The surface this antibody Fv covers is a patch of short strands and connecting loops on a lipoyl-binding domain-containing protein from Bacillota. The heavy chain lies mainly over one stretch of the target's sequence, and the light chain mainly over a later one.

Target: MAKYEVNMPKFGATMEDGEIVEWYKNVGDPVKKGDKLCSIMTEKLTNDLEAMHDGTLTEISTQVGEKANCGDIIGYIED

Starting design: VH: QVQLKQSDAELVKPGASVKISCKASGYTFTDYAIHWVKQKPEQGLDWIGYINPSGGDTKYNEKFKDKVTLTADKSSSTASMHLNSLTSEDSAVYFCKRYDSRDYYWGQGTTLTVSS VL: DILMTQSHKFMSTSVGDRVSITCKASQDIKKYLAWYQQKPGRSPKVLIYSASNRATGVPDRFTGSGSGTDFTLTISNVQSEDLTDYFCQQSSKLPFTFGVGTKLELK

This is the structural model for those sequences.
Amino acid sequence: MAKYEVNMPKFGATMEDGEIVEWYKNVGDPVKKGDKLCSIMTEKLTNDLEAMHDGTLTEISTQVGEKANCGDIIGYIED
Amino acid sequence: QVQLKQSDAELVKPGASVKISCKASGYTFTDYAIHWVKQKPEQGLDWIGYINPSGGDTKYNEKFKDKVTLTADKSSSTASMHLNSLTSEDSAVYFCKRYDSRDYYWGQGTTLTVSS
Amino acid sequence: DILMTQSHKFMSTSVGDRVSITCKASQDIKKYLAWYQQKPGRSPKVLIYSASNRATGVPDRFTGSGSGTDFTLTISNVQSEDLTDYFCQQSSKLPFTFGVGTKLELK
Repeated sequence: MAKYEVNMPKFGATMEDGEIVEWYKNVGDPVKKGDKLCSIMTEKLTNDLEAMHDGTLTEISTQVGEKANCGDIIGYIED
Repeated sequence: QVQLKQSDAELVKPGASVKISCKASGYTFTDYAIHWVKQKPEQGLDWIGYINPSGGDTKYNEKFKDKVTLTADKSSSTASMHLNSLTSEDSAVYFCKRYDSRDYYWGQGTTLTVSS
Repeated sequence: DILMTQSHKFMSTSVGDRVSITCKASQDIKKYLAWYQQKPGRSPKVLIYSASNRATGVPDRFTGSGSGTDFTLTISNVQSEDLTDYFCQQSSKLPFTFGVGTKLELK
């Protein structure tokens, strides 16, 4: 059993934070590597975060409309 | 279109067990968890737990973990909730539901009546 | 467990009025709060998710606000079909928990 962090990505060299626009997956949902988890808005663009691991999305730590700094934990996937 | 169709109302005796089913259609069953909720008349709702139908992973509200077992059958796209050792406190309407980013899909509810 | 409190079981109003229904969490849940509407004999319907975002197809007269522990659902220009039950749910921490509901009635 592993517990993987889902981290706010850094989409560009000048990005410091991002805002969650939408979660496509919710607590309890199956996740496969490459699945779109959420949509993130930055000052320059809006882009999707993809899952890095298979499992279950067990926690959302940053909700729609909230910001997180690059590298912050925004959720967890457990297998 | 997404649809969750639940099994018919049940009238059962104390001490028995029952299975309430939730058949999913209109989407890929193994892509989303099925959550279960209990609603007693004139009371709030209780979240029971979820099942990830892809691998069978479950989480239970501690309040229900000795009462409820959640299962999922991929071949029939059906999630089921098994309740054991029924008492009058288990009489309620039970809902299955699936979350979406903008919409929440609920089954129509299954009324369970536990009566002598 | 996080306790969700709706202080009024019943609220009276008239068609065309503005009414506010409150929900208080026993600890900080940030914006992890949904509002549901439920008509008799029907399944709940989500109105607001993440404290302030309207779900698909929900009329503009429904507005959610608040964060932390204090949350409000405001219904402007109340319609006759709005005279039903409303309850909140937190999704900050398992187990998810619900308020017991507020019934909106005709004055």

Numbering runs sequentially along each chain rather than following an antibody scheme. All structures here are computed, and every gain, loss or tie is likewise an estimate, never a measurement.

At the start, the heavy-chain loops meet target E22, K25 to P30, and T56. The light chain meets target S61 to Q63 and E66, and also reaches V27. Each round tests a mutation on the best design so far, called the reference.

Round 1 makes heavy-chain S54D, in CDR-H2, which is predicted to strengthen the association relative to the starting design. Serine packs against target P30. Aspartate keeps that contact and adds a salt bridge to target K32, so placing negative charge near this lysine plausibly explains the gain. The mutation is carried forward.

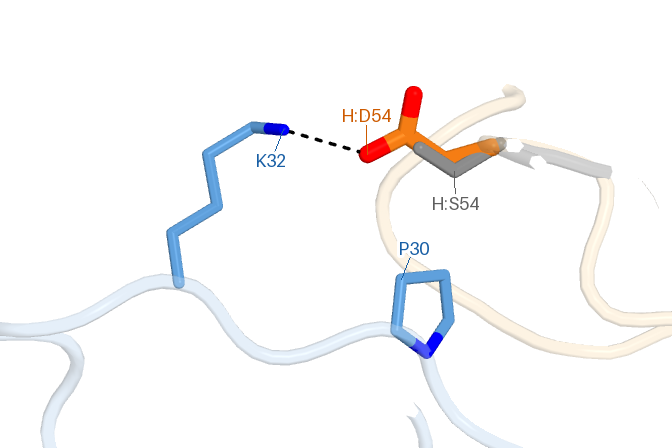
Heavy-chain S54D beside target P30 and K32, with the old side chain gray, the new one orange and target residues blue. In every panel, a dashed line is a polar contact in that particular model; the text follows the consensus of the predictions, so the two can differ.

Round 2 introduces heavy-chain Y50N in CDR-H2, and predicted binding is impaired. Tyrosine rests on target V27, G28 and T56, whereas asparagine only hydrogen-bonds to the G28 backbone. The pose shifts: light-chain K30 and K31 gain contacts around target Q63 and E66, but heavy-chain D31 and A33 lose backbone hydrogen bonds to target K25 and D29. The broad ring probably helps seat the heavy chain, and it stays.

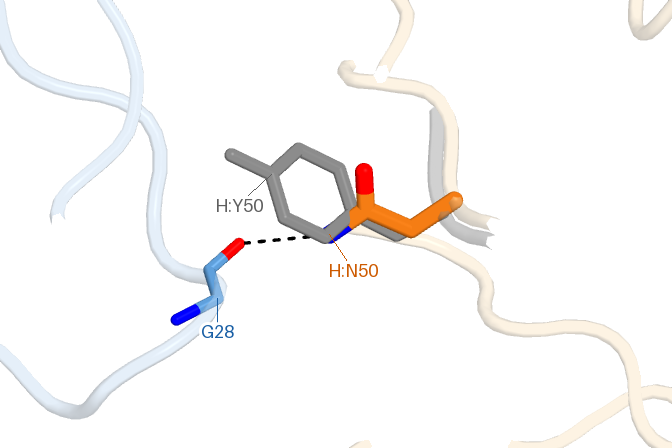
Heavy-chain Y50N near target G28, with the old binder laid onto the new pose.

In round 3, the predicted outlook for light-chain F96L, in CDR-L3, is strongly negative. Phenylalanine packs against target V27, and with leucine no reliable pose emerges. Both are hydrophobic, so the ring's size and shape seem to matter. The reference is unchanged.

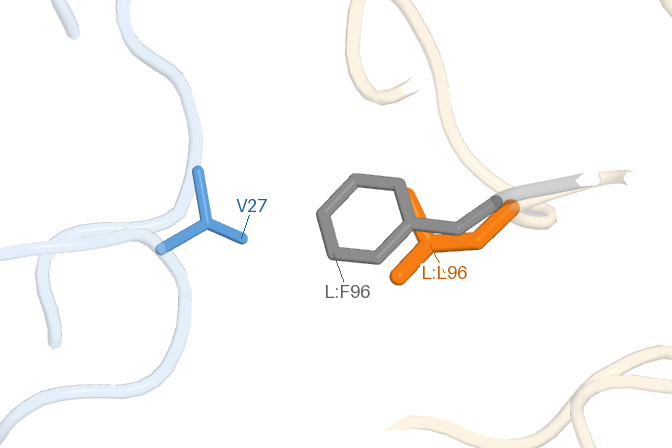
Light-chain F96L with target V27.

Round 4 tries heavy-chain S101R in CDR-H3, for a predicted loss of affinity. In this reference, serine only grazes target E22, W23 and N26. Arginine packs on E22 and Y24 and forms a salt bridge with E22, but heavy-chain R102 loses its own bridge to that glutamate. Light-chain Y32 also loses hydrogen bonds to target S61 and E66, while light-chain K30 gains a bridge to E66. The new charge may merely displace an existing partner, and serine is retained.

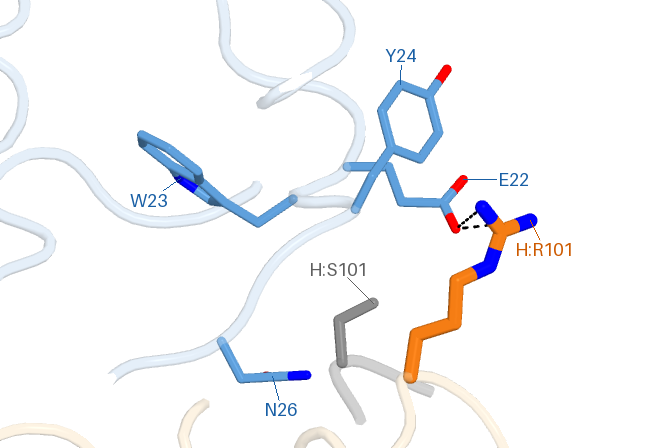
Heavy-chain S101R among target E22, W23, Y24 and N26.

Round 5 brings heavy-chain D31S, in CDR-H1, whose computed effect on binding is essentially nil. Both residues make a backbone hydrogen bond with target K25, a contact that appears not to need the acidic side chain. Aspartate remains.

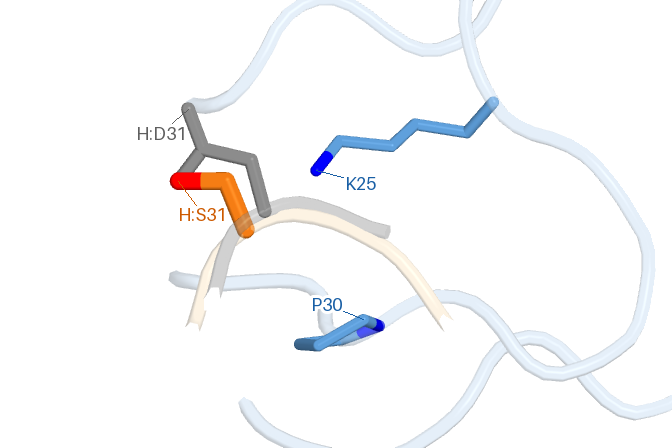
Heavy-chain D31S near target K25 and P30.

In round 6, the predicted effect of heavy-chain Y99R, in CDR-H3, is about neutral. Arginine packs against target N26 as tyrosine does, perhaps because its long chain and flat tip offer a comparable surface. It is not adopted.

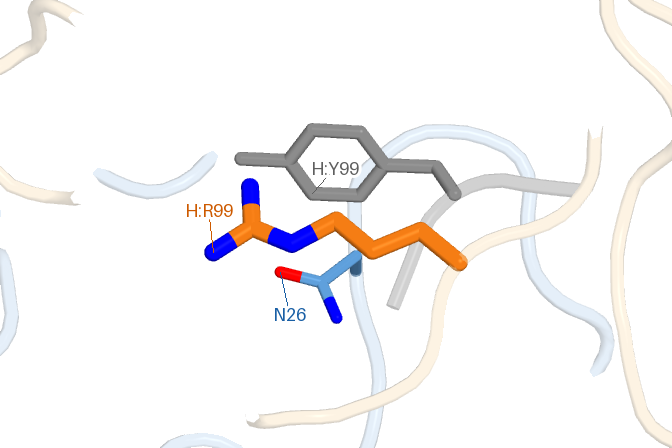
Heavy-chain Y99R against target N26.

Round 7 makes heavy-chain Y99F, and relative to the reference the modelled association strengthens. The ring still packs on target N26, so the contacts do not explain the gain. Possibly the polar tips of tyrosine and arginine cost something to bury, a cost phenylalanine avoids. F99 joins the reference.

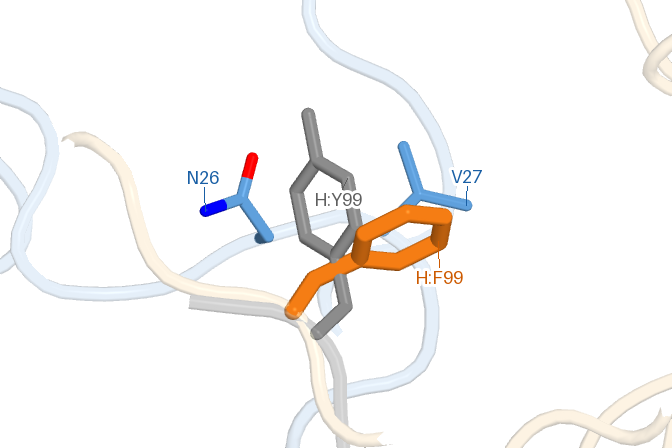
Heavy-chain Y99F beside target N26 and V27.

With heavy-chain H35V at the end of CDR-H1, round 8 predicts severely impaired binding. Histidine hydrogen-bonds to the backbone of target V27. A valine side chain cannot do this, and the variant cannot be placed confidently on the target. The missing bond, the smaller volume or both may be responsible. Histidine stays.

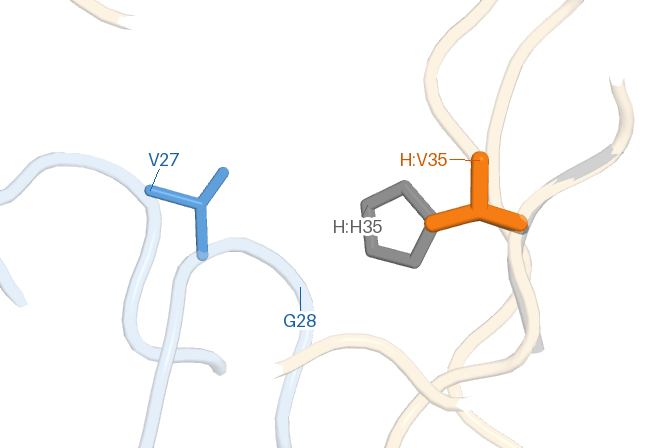
Heavy-chain H35V near target V27 and G28, with the variant laid onto the earlier design's pose.

In round 9, the predicted outlook for light-chain Y32F, in CDR-L1, is strongly positive. Tyrosine hydrogen-bonds to the target's S61 backbone and to E66, and packs on Q63 and E66. Phenylalanine gives up those bonds and lies along target I60, S61, T62 and Q63. Meanwhile, light-chain K31 gains packing and a backbone hydrogen bond with target E66, and light-chain S50 packs on target Q63.

Removing the hydroxyl apparently lets the ring and its neighbors settle more snugly. Note that a hydrogen bond can be worth less than the packing it prevents. The mutation is carried forward.

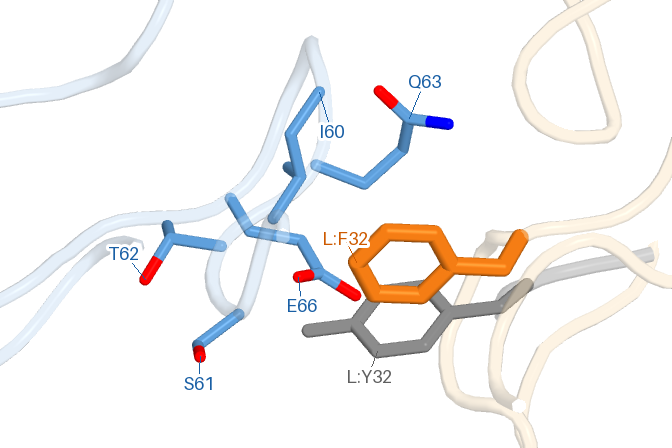
Light-chain Y32F with target I60, S61, T62, Q63 and E66.

Round 10 tries heavy-chain Y32F in CDR-H1, with no real change in predicted affinity. Either ring packs on target D29, and a new contact between heavy-chain F99 and target W23 brings no clear benefit. The hydroxyl seems dispensable here, but the reference keeps tyrosine.

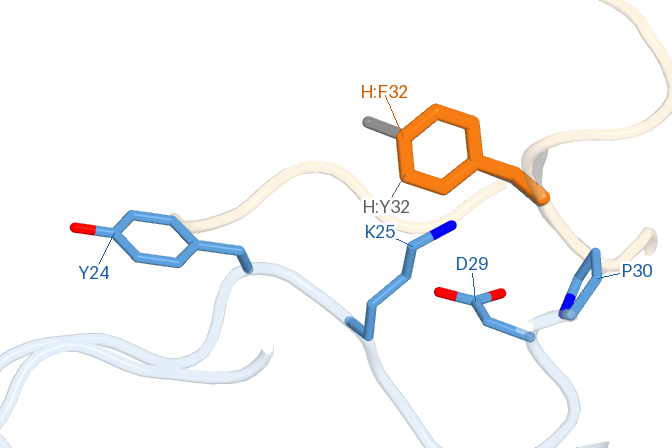
Heavy-chain Y32F among target Y24, K25, D29 and P30.

Round 11 tests heavy-chain Y32L, and its computed effect on binding is unfavorable. Leucine still touches target D29, so the contacts alone give no reason. Since tyrosine and phenylalanine perform alike, a flat ring probably fits better than a branched chain. Leucine is dropped.

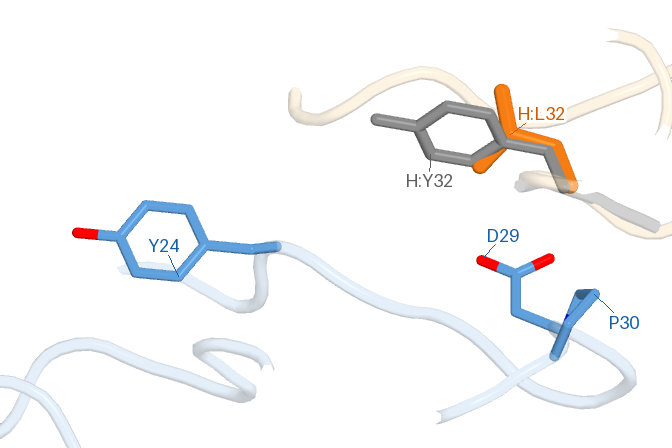
Heavy-chain Y32L near target Y24, D29 and P30.

In round 12, light-chain F32L causes a large predicted reduction in binding against the reference. Of the target stretch from I60 to Q63 that phenylalanine covers, leucine reaches only Q63. Light-chain K30 and K31 also lose packing on target E66 and Q63, respectively. The site seems to need the whole ring as well as nonpolar character, so F32 stays.

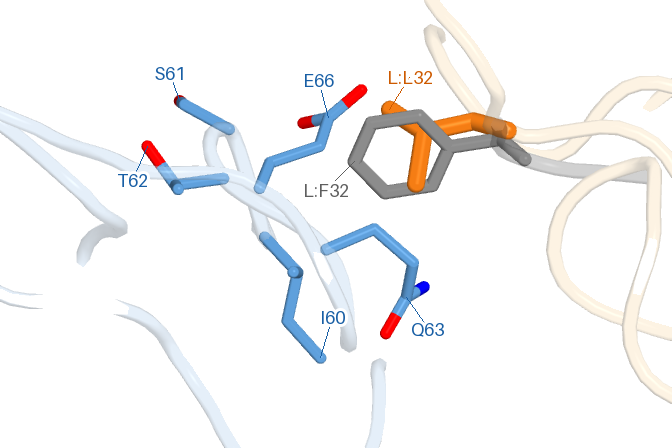
Light-chain F32L with target I60, S61, T62, Q63 and E66.

Round 13 makes heavy-chain Y50E, which is predicted to weaken the association greatly. Tyrosine's packing on target V27 and G28 gives way to a model with no trustworthy pose. As with asparagine, the ring is gone, and a negative charge may also sit poorly by this valine and near target D29. Tyrosine is kept.

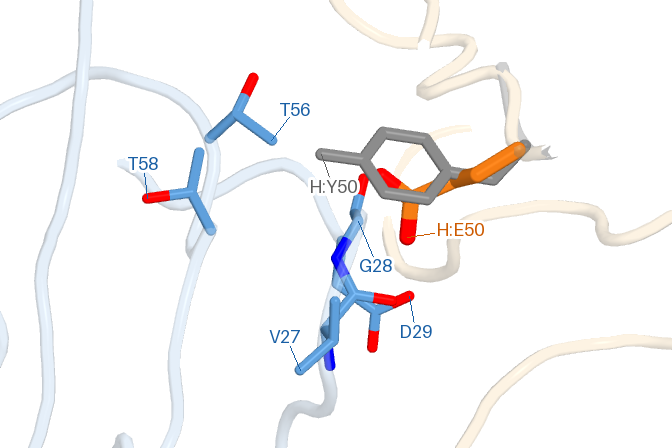
Heavy-chain Y50E near target V27, G28, D29, T56 and T58, with the variant laid onto the earlier design's pose.

When round 14 introduces heavy-chain D54E, predicted binding hardly changes. Glutamate keeps the packing on target P30 but loses the salt bridge to target K32, while light-chain S50 gains a hydrogen bond to target Q63. This refines round 1: negative charge in the vicinity may suffice without a direct bridge, or the new bond may compensate. Aspartate remains.

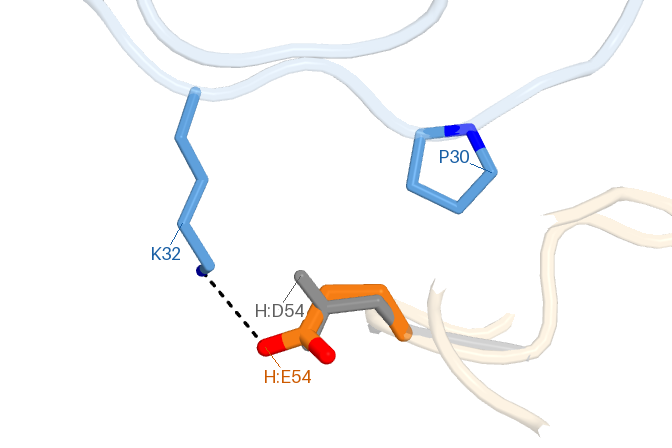
Heavy-chain D54E beside target P30 and K32.

In round 15, the predicted outlook for light-chain F96V is strongly negative. Valine replaces the ring that packs on target V27, and no dependable pose is found. Together with the leucine result, this suggests that smaller aliphatic side chains cannot fill the space. F96 is retained.

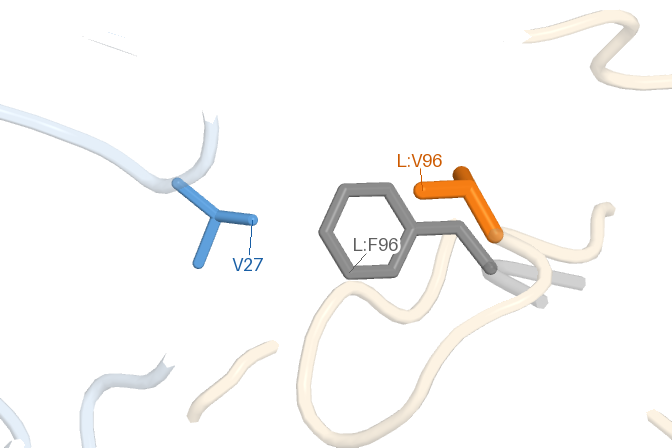
Light-chain F96V with target V27.

Round 16 tries light-chain S50V in CDR-L2, for a large predicted loss of affinity. Valine packs on target Q63 and V64 just as serine does, but light-chain K31 loses its packing on target Q63 and E66 and its backbone hydrogen bond with E66. The branched side chain may crowd the neighboring loop out of position. Serine stays.

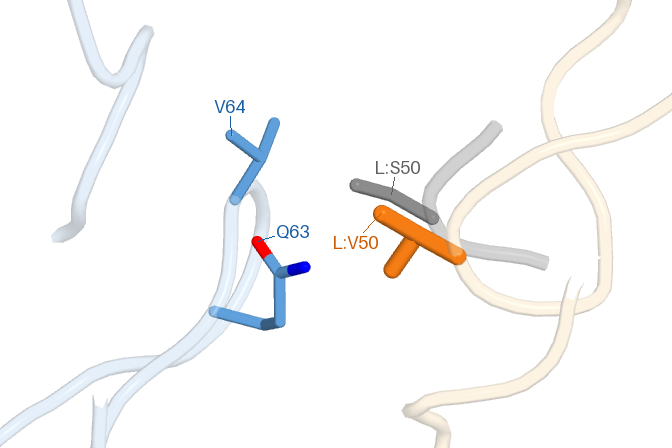
Light-chain S50V against target Q63 and V64.

Round 17 returns to heavy-chain S101R, now on a reference containing heavy-chain F99 and light-chain F32, and the computed effect is about nil. Serine here packs on and hydrogen-bonds to target E22. Arginine again bridges to E22 and packs on E22 and Y24, while heavy-chain F99 gains contact with target Y24 and heavy-chain Y104 hydrogen-bonds to target N26. The losses elsewhere seen in round 4 do not recur, which may explain the milder result. Serine is kept.

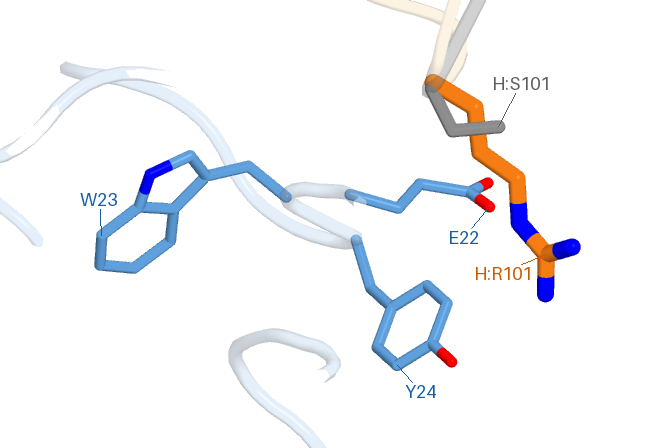
Heavy-chain S101R among target E22, W23 and Y24.

The best design overall combines heavy-chain S54D and Y99F with light-chain Y32F. It is predicted to bind far better than the starting design, and its interface is modelled with confidence.

Final design: VH: QVQLKQSDAELVKPGASVKISCKASGYTFTDYAIHWVKQKPEQGLDWIGYINPDGGDTKYNEKFKDKVTLTADKSSSTASMHLNSLTSEDSAVYFCKRFDSRDYYWGQGTTLTVSS VL: DILMTQSHKFMSTSVGDRVSITCKASQDIKKFLAWYQQKPGRSPKVLIYSASNRATGVPDRFTGSGSGTDFTLTISNVQSEDLTDYFCQQSSKLPFTFGVGTKLELK

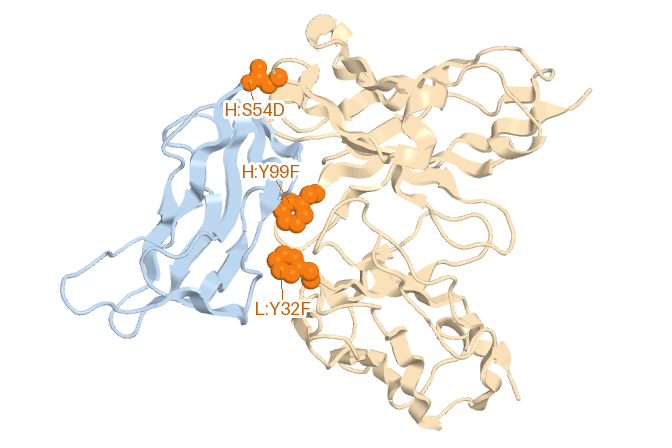
The whole final complex, with the target pale blue, the binder pale orange and side chains that differ from the start as orange spheres.

What does this target want from a binder? Around target V27 and G28, the predictions favor aromatic rings at heavy-chain 50 and light-chain 96, with histidine at heavy-chain 35 bonding to the target backbone. Along target I60 to Q63, they favor phenylalanine at light-chain 32, with a small serine at light-chain 50 and light-chain K31 free to reach target E66.

They also favor phenylalanine at heavy-chain 99 against target N26, tyrosine or phenylalanine at heavy-chain 32 against target D29, and either acidic residue at heavy-chain 54 near target K32. Heavy-chain 31 accepts aspartate or serine. Target E22 is already served by heavy-chain S101 and R102, and another arginine brings no predicted gain.

The changes to avoid, on these predictions, are shrinking the aromatic rings to aliphatic side chains, putting a smaller polar or acidic residue at heavy-chain 50, and placing valine at heavy-chain 35 or light-chain 50.